# Designing a nanobody against a UBC core domain-containing protein

Target, a eukaryotic UBC core domain-containing protein: MILPWDGGTFKLTLQFTEDYPNKPPTVRFVSRMFHPNIYADGSICLDILQNQWSPIYDVAAILTSIQSLLCDPNPNSPANSEAARMFSENKREYNRRVREIVEQSWTAD

Starting nanobody, numbered sequentially along the chain: QLQLVESGGGLVQAGGSMRLSCAASRNVFTFDVGWHRQAPGKQRELVAKILLRGAEYADSVKGRFTISRDNTKNTVYLQMNSLKVEDTAVYYCAAYRFSTSEYYWGQGTQVTVSS

This is the structural model for those sequences.
Amino acid sequence: MILPWDGGTFKLTLQFTEDYPNKPPTVRFVSRMFHPNIYADGSICLDILQNQWSPIYDVAAILTSIQSLLCDPNPNSPANSEAARMFSENKREYNRRVREIVEQSWTAD
Amino acid sequence: QLQLVESGGGLVQAGGSMRLSCAASRNVFTFDVGWHRQAPGKQRELVAKILLRGAEYADSVKGRFTISRDNTKNTVYLQMNSLKVEDTAVYYCAAYRFSTSEYYWGQGTQVTVSS
Repeated sequence: MILPWDGGTFKLTLQFTEDYPNKPPTVRFVSRMFHPNIYADGSICLDILQNQWSPIYDVAAILTSIQSLLCDPNPNSPANSEAARMFSENKREYNRRVREIVEQSWTAD
Repeated sequence: QLQLVESGGGLVQAGGSMRLSCAASRNVFTFDVGWHRQAPGKQRELVAKILLRGAEYADSVKGRFTISRDNTKNTVYLQMNSLKVEDTAVYYCAAYRFSTSEYYWGQGTQVTVSS
């Protein structure tokens, strides 16, 4: 499967509390993103980081679930309305915009 | 809107092998796909799951069961070796879609291990 996000290098922060692993860390993108379920401040709309967290999830599971979300957006509960509309109504343009974001990730400073 | 259909179950002698298949109606590469089982009088339990690059197993089946997938066929497999009578159960395929927080379940396939 060829994905529009392929080849991107994106920075995230993970903030852990003393309650980890009973509670999830706070996860945010530092890198600029364009995705239906990622807010402008970099926070991520993903239930396993919130109400569906399980203590058996480790950092690898968190990162894999974020990778899964990038590849499988939910436009029906958007954190980014423009990205959600574009994903639903103009997939070609959505993919082009994501590729621009991927290219920007290579030179971000 | 995702359908999962299990197949491959049946009767097998202890020590034998069996492969279960879970055919999905669409690509589930980005889903957390797993096998659960429910023995008579017991609660349903996770057996194995596969997400993108990793597989996880219940302790009771480690070394004996292998989960794998073929994305070209939208199918997830559970290879079960060295079967024991206590592996007798209905085996269910389940898929979790992270973006919608939805679980999808198949109808189950019976596995009976005789001594």

All structures and binding changes here are computational predictions, not measurements.

## Variant 1

Given p.Phe31Tyr + p.Tyr96Arg + p.Arg97Lys, the model expects diminished binding. These replacements fall in the binder's CDR1 (position 31) and CDR3 (96 and 97). Neither design can be placed reliably on the target, so contacts cannot explain the difference. The starting design remains the reference, the best design so far.

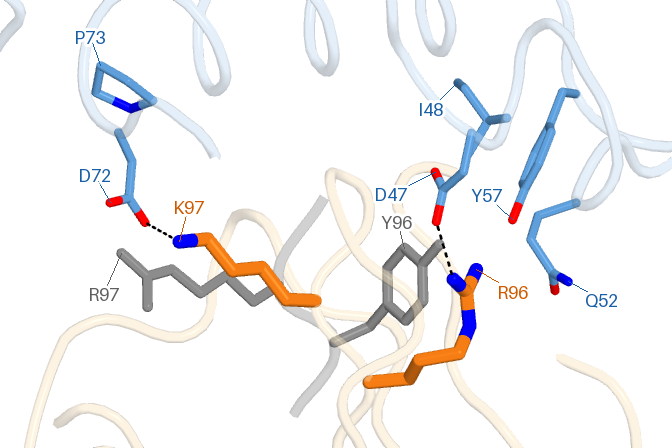
Binder p.Tyr96Arg + p.Arg97Lys, with old side chains gray, new ones orange, and target residues including Asp47, Gln52 and Asp72 blue. Only one of the repeated predictions is pictured each time, with dashes for its possible hydrogen bonds; the description keeps to bonds found in a majority of the models.

## Variant 2

Scoring p.Asp32Glu + p.Glu56Trp suggests far better binding to the target. A credible complex now appears. In the binder's CDR1, Glu32 hydrogen-bonds to target Tyr57 and lies against it, while Trp56 in CDR2 rests on target Ile56.

Glutamate's extra methylene may supply the reach for that hydrogen bond, and an indole ring should suit isoleucine better than a carboxylate does. Their contributions cannot be separated here, and both enter the reference.

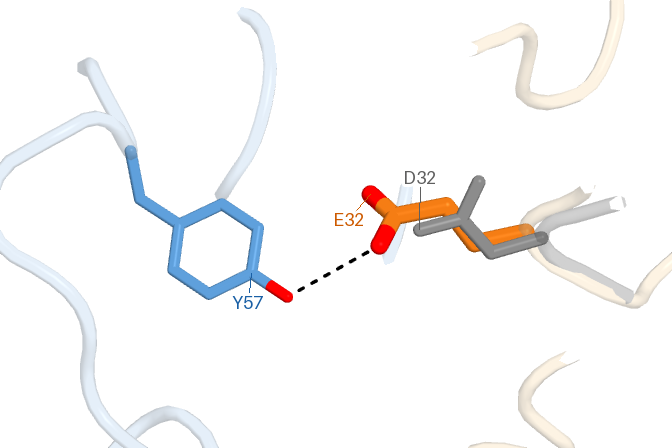
Binder p.Asp32Glu beside target Tyr57.

## Variant 3

The p.Arg97Lys variant, modelled with the target, is seemingly a much weaker binder. In the reference, CDR3 Arg97 forms a salt bridge with target Asp72; with lysine, the binder has no dependable placement. Lysine keeps the charge but lacks arginine's broad, hydrogen-bonding guanidinium group, which may matter in this version of the loop. Arg97 stays.

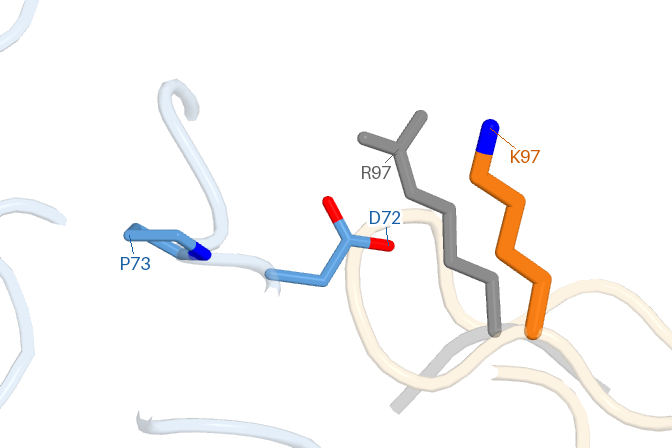
Binder p.Arg97Lys near target Asp72 and Pro73.

## Variant 4

The pair p.Thr30Tyr + p.Gly54Asn is predicted to improve binding. In CDR1, Tyr30 preserves threonine's backbone hydrogen bond to target Ser68 and its contact with target Asp72, and adds packing against target Ser68 and Cys71. In CDR2, where glycine has no lasting contact, Asn54 touches and hydrogen-bonds to target Thr64.

Both larger side chains plausibly engage surface that the smaller ones leave unused. The pair is carried forward.

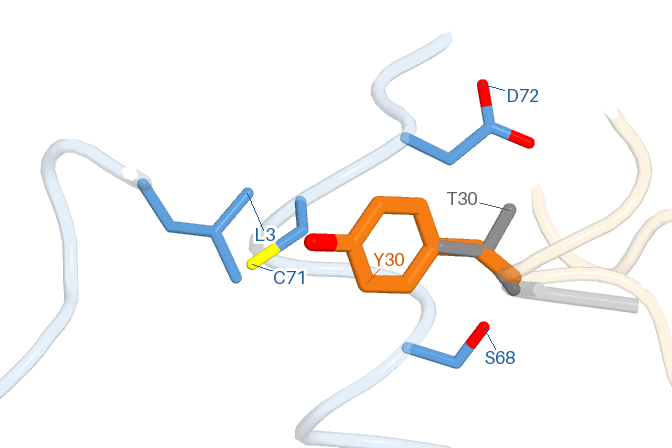
Binder p.Thr30Tyr with target Leu3, Ser68, Cys71 and Asp72.

## Variant 5

Given p.Glu32Gln + p.Lys49Ala, the model expects greatly diminished binding. Binder Gln32 retains the hydrogen bond to target Tyr57, but shortening CDR2 Lys49 removes its contact with target Ile56. New contacts elsewhere, including those of binder Trp56 with target Asp58 and Ala61, do not compensate.

The cost could lie in the lost packing of lysine's long side chain or in the removal of either charge. The reference is unchanged.

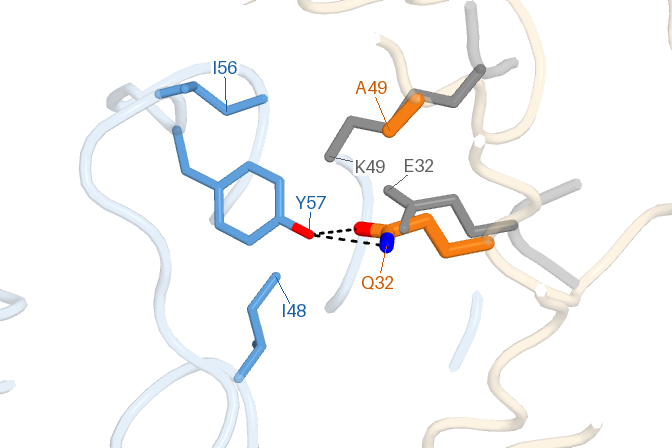
Binder p.Glu32Gln + p.Lys49Ala with target Ile48, Ile56 and Tyr57.

## Variant 6

Scoring p.Tyr96Arg suggests far poorer binding. CDR3 Tyr96 lies against target Ile48, whereas arginine forms a salt bridge with target Asp47 and touches target Gln52. The binder also shifts: its Tyr30 leaves target Cys71 and Asp72 for Thr64, and its Leu51 leaves target Thr64 for Tyr57 and Ala61.

In this setting, the new charge pair apparently does not repay the rearrangement. The reference keeps Tyr96.

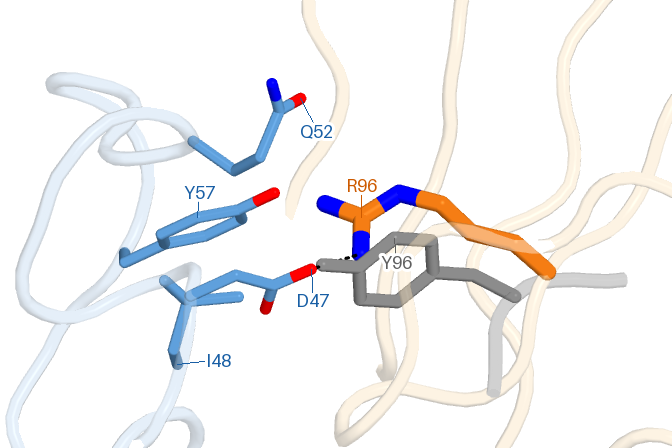
Binder p.Tyr96Arg among target Asp47, Ile48, Gln52 and Tyr57.

## Variant 7

Modelled in the complex, the p.Phe98Leu variant appears to bind much more weakly. CDR3 Phe98 spans target Leu46, Ile48, Ser65 and Ser68, while leucine reaches only Leu46 and Ile48. The smaller side chain remains hydrophobic but loses the helical serines, a likely cost with the rest of the loop unchanged. It is not adopted.

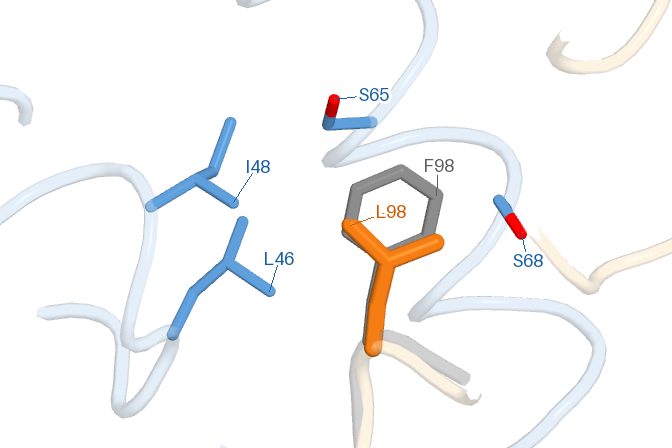
Binder p.Phe98Leu with target Leu46, Ile48, Ser65 and Ser68.

## Variant 8

The combination p.Arg97Lys + p.Phe98Leu + p.Ser101Gly is predicted to improve binding. Locally, these CDR3 replacements give up contacts. Lys97 touches target Asp72 without arginine's salt bridge, Leu98 keeps only target Ser65, and Gly101 loses serine's hydrogen bond to target Asp47. But the binder repositions: its Phe29 and Tyr30 gain target Thr64, and Tyr30 hydrogen-bonds to target Gln67 while leaving Cys71 and Asp72. Binder Leu51 also loses target Thr64.

Two replacements that are unfavorable alone thus belong to a favorable combination. Glycine's flexibility may let the loop settle differently, although its effect is not isolated. All three enter the reference.

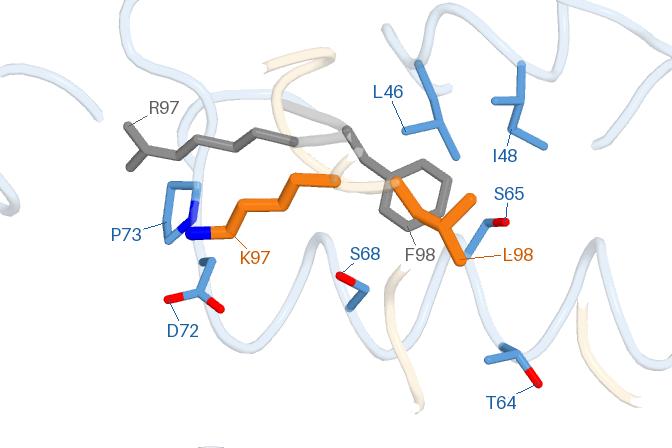
Binder p.Arg97Lys + p.Phe98Leu with target residues including Ile48, Thr64, Ser65 and Asp72.

## Variant 9

Given p.Lys49Gln + p.Leu98His + p.Ser99Asn, the model expects sharply diminished binding. Binder Gln49 loses lysine's hydrogen bond to target Ser54 and contact with target Ile56. In CDR3, His98 trades target Ser65 for Asp47 and Ile48, hydrogen-bonding to the aspartate, and Asn99 adds hydrogen bonds to target Ser68 and Asn74. Elsewhere, binder Asn54, Lys97 and Thr100 lose interactions with target Asp58, Asp72 and Asn74, respectively.

New hydrogen bonds must repay the cost of displacing water, and these seem unable to offset the losses. The reference stands.

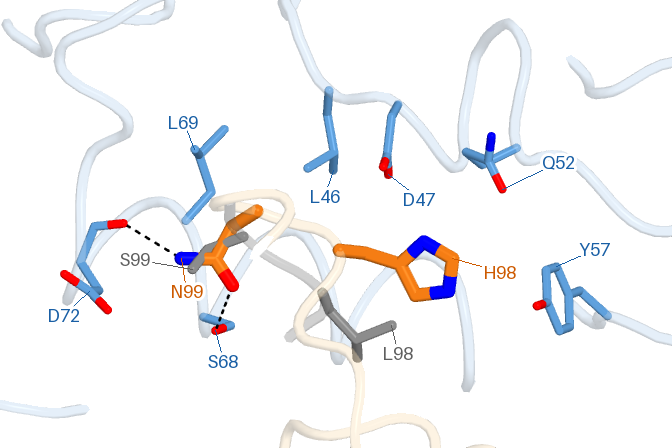
Binder p.Leu98His + p.Ser99Asn with target residues including Asp47, Ser68, Leu69 and Asp72.

## Variant 10

Scoring p.Trp56Ile suggests much poorer binding. The binder's new isoleucine still touches target Ile56, but binder Lys49 loses target Ser54 and Ile56, and binder Tyr96 loses its hydrogen bond to target Asp47. The broad indole may support the surrounding interface in a way that a small, branched side chain cannot. Trp56 is retained.

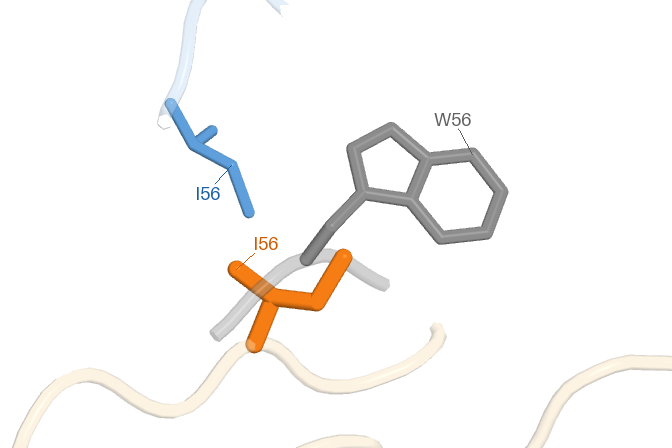
Binder p.Trp56Ile beside the target's own Ile56.

## Variant 11

The p.Tyr96Arg variant, modelled with the target, is seemingly a stronger binder. In the current reference, binder Tyr96 already hydrogen-bonds to target Asp47 and touches target Gln52. Arginine keeps both partners and turns the hydrogen bond into a salt bridge.

In variant 6, the same replacement comes with a shift of the binder. The three CDR3 replacements adopted since then probably let arginine meet the aspartate without that disruption. Arg96 joins the reference.

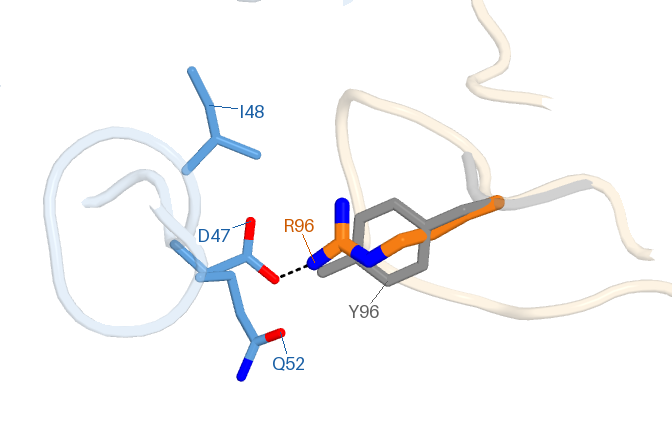
Binder p.Tyr96Arg with target Asp47, Ile48 and Gln52.

## Variant 12

The pair p.Ser99Lys + p.Thr100Val is predicted to weaken binding greatly. In the reference CDR3, Ser99 nestles against target Ser68, Leu69 and Asp72, hydrogen-bonding to the Asp72 backbone, and Thr100 touches target Asn74. The variant yields no trustworthy complex. Lysine may be too long for serine's niche, or valine may suit the polar asparagine less well than threonine. Neither is kept.

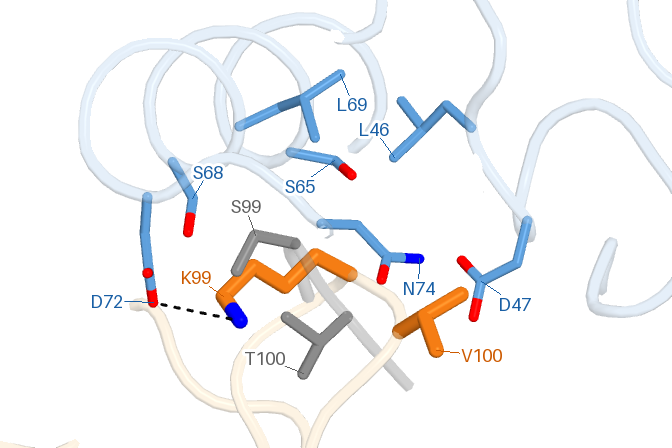
Binder p.Ser99Lys + p.Thr100Val with target residues including Ser68, Leu69, Asp72 and Asn74.

## Variant 13

Given p.Leu52Ala + p.Ser99Gln, the model expects greatly diminished binding, and it again cannot place the binder with confidence. Alanine would remove much of the side chain that CDR2 Leu52 lays against target Ala60 and Thr64, while glutamine may crowd the site of binder Ser99. Either could contribute, and the reference stays as it is.

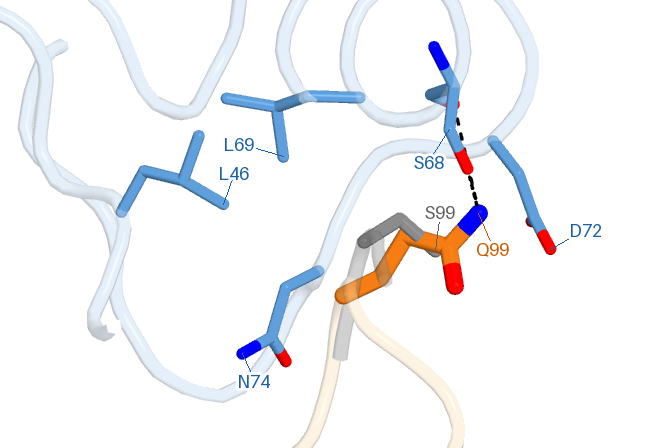
Binder p.Ser99Gln with target Leu46, Ser68, Leu69, Asp72 and Asn74.

## Variant 14

Scoring p.Glu32Tyr suggests far poorer binding. Binder Glu32 packs against target Tyr57 and hydrogen-bonds to it, whereas tyrosine merely grazes target Gln52 and Tyr57. A rigid, neutral ring apparently cannot reproduce the fit of the flexible carboxylate side chain. Glu32 remains.

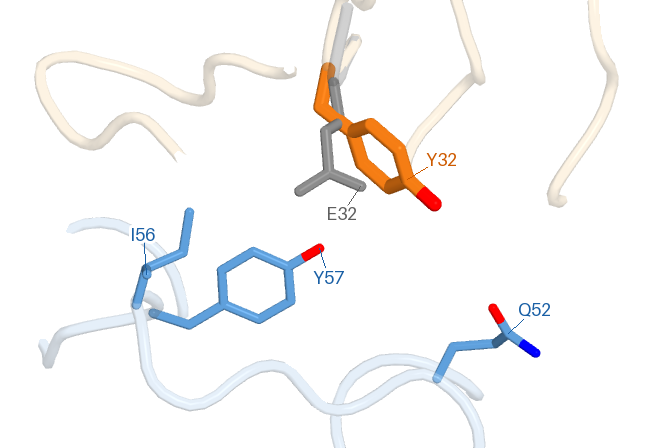
Binder p.Glu32Tyr near target Gln52, Ile56 and Tyr57.

## Variant 15

Modelled in the complex, the p.Phe29Tyr + p.Leu52Ala variant appears to bind more weakly. CDR1 position 29 touches target Thr64 with either ring, but binder Ala52 loses target Ala60 and scarcely reaches Thr64. Binder Lys49 also loses target Ile56, although binder Tyr30 and Ser99 gain contacts with target Cys71 and Ser68, respectively.

Reduced packing against the target helix is a plausible cause, but the added hydroxyl at position 29 cannot be excluded. Both replacements are dropped.

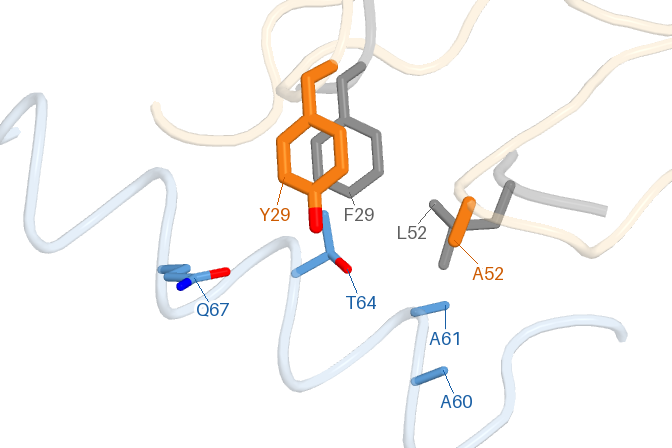
Binder p.Phe29Tyr + p.Leu52Ala with target Ala60, Ala61, Thr64 and Gln67.

## Variant 16

The replacement p.Leu98Asp is predicted to weaken binding severely. Binder Leu98 rests against target Thr64 and Ser65, and with aspartate no reliable arrangement emerges. Burying a carboxylate there would probably be costly, and nearby target Asp47 could repel it. Leu98 stays.

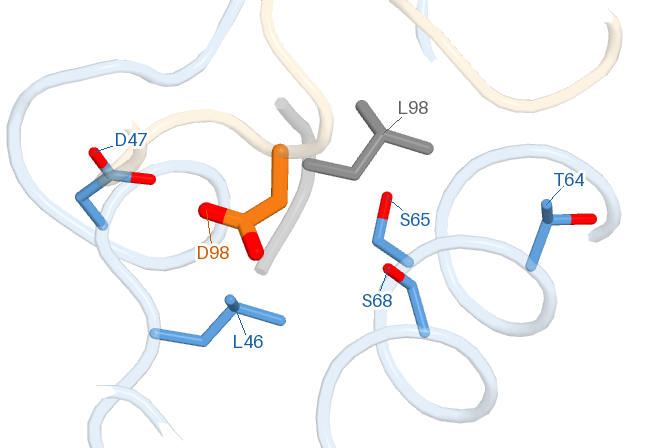
Binder p.Leu98Asp, overlaid on the reference pose, with target Leu46, Asp47, Thr64, Ser65 and Ser68.

## Variant 17

Given p.Tyr30Thr + p.Asn54Gly, the model expects diminished binding. Binder Tyr30 covers target Thr64, Gln67 and Ser68 and hydrogen-bonds to Gln67; threonine keeps only Ser68. Binder Gly54 loses asparagine's hydrogen bonds to target Asp58 and the Ile56 backbone, and binder Leu52 slips off target Thr64.

This reversal of variant 4 suggests that the larger pair remains useful even after its partners have changed. The reference keeps Tyr30 and Asn54.

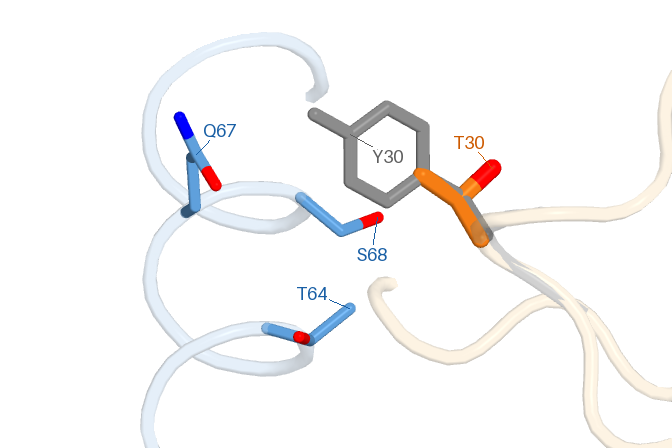
Binder p.Tyr30Thr with target Thr64, Gln67 and Ser68.

## The resulting design

The best design overall is variant 11, which has a confidently modelled interface and is predicted to bind far better than the start. It carries p.Thr30Tyr + p.Asp32Glu + p.Gly54Asn + p.Glu56Trp + p.Tyr96Arg + p.Arg97Lys + p.Phe98Leu + p.Ser101Gly.

Final sequence: QLQLVESGGGLVQAGGSMRLSCAASRNVFYFEVGWHRQAPGKQRELVAKILLRNAWYADSVKGRFTISRDNTKNTVYLQMNSLKVEDTAVYYCAARKLSTGEYYWGQGTQVTVSS

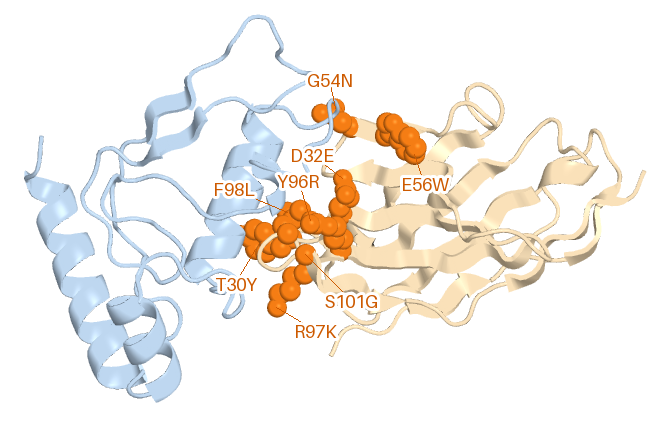
The whole final complex, with the target pale blue, the binder pale orange, and side chains that differ from the start as orange spheres.

## What this target wants from a binder

At the target loop from Ile56 to Asp58, the predictions favor broad packing combined with hydrogen bonds. Binder Trp56 and the long Lys49 cover target Ile56, while binder Glu32 and Asn54 provide polar partners for target Tyr57 and Asp58. Along the target's helical surface from Ala60 to Ser68, they favor aromatic and aliphatic side chains, supplied by binder Phe29, Tyr30, Leu51, Leu52 and Leu98.

In CDR3, they favor positive Arg96 and Lys97 opposite target Asp47 and Asp72, and a small, polar Ser99 at the target Asp72 backbone, with Thr100 beside target Asn74. These preferences depend on context: binder Lys97 and Leu98 are favored together with Gly101, and Arg96 only once those three are present.

The predictions argue against a negative charge at binder position 98, tyrosine at 32 and isoleucine in place of tryptophan at 56. They also discourage shortening binder Lys49 or Leu52 and enlarging Ser99, though that evidence comes only from combined replacements.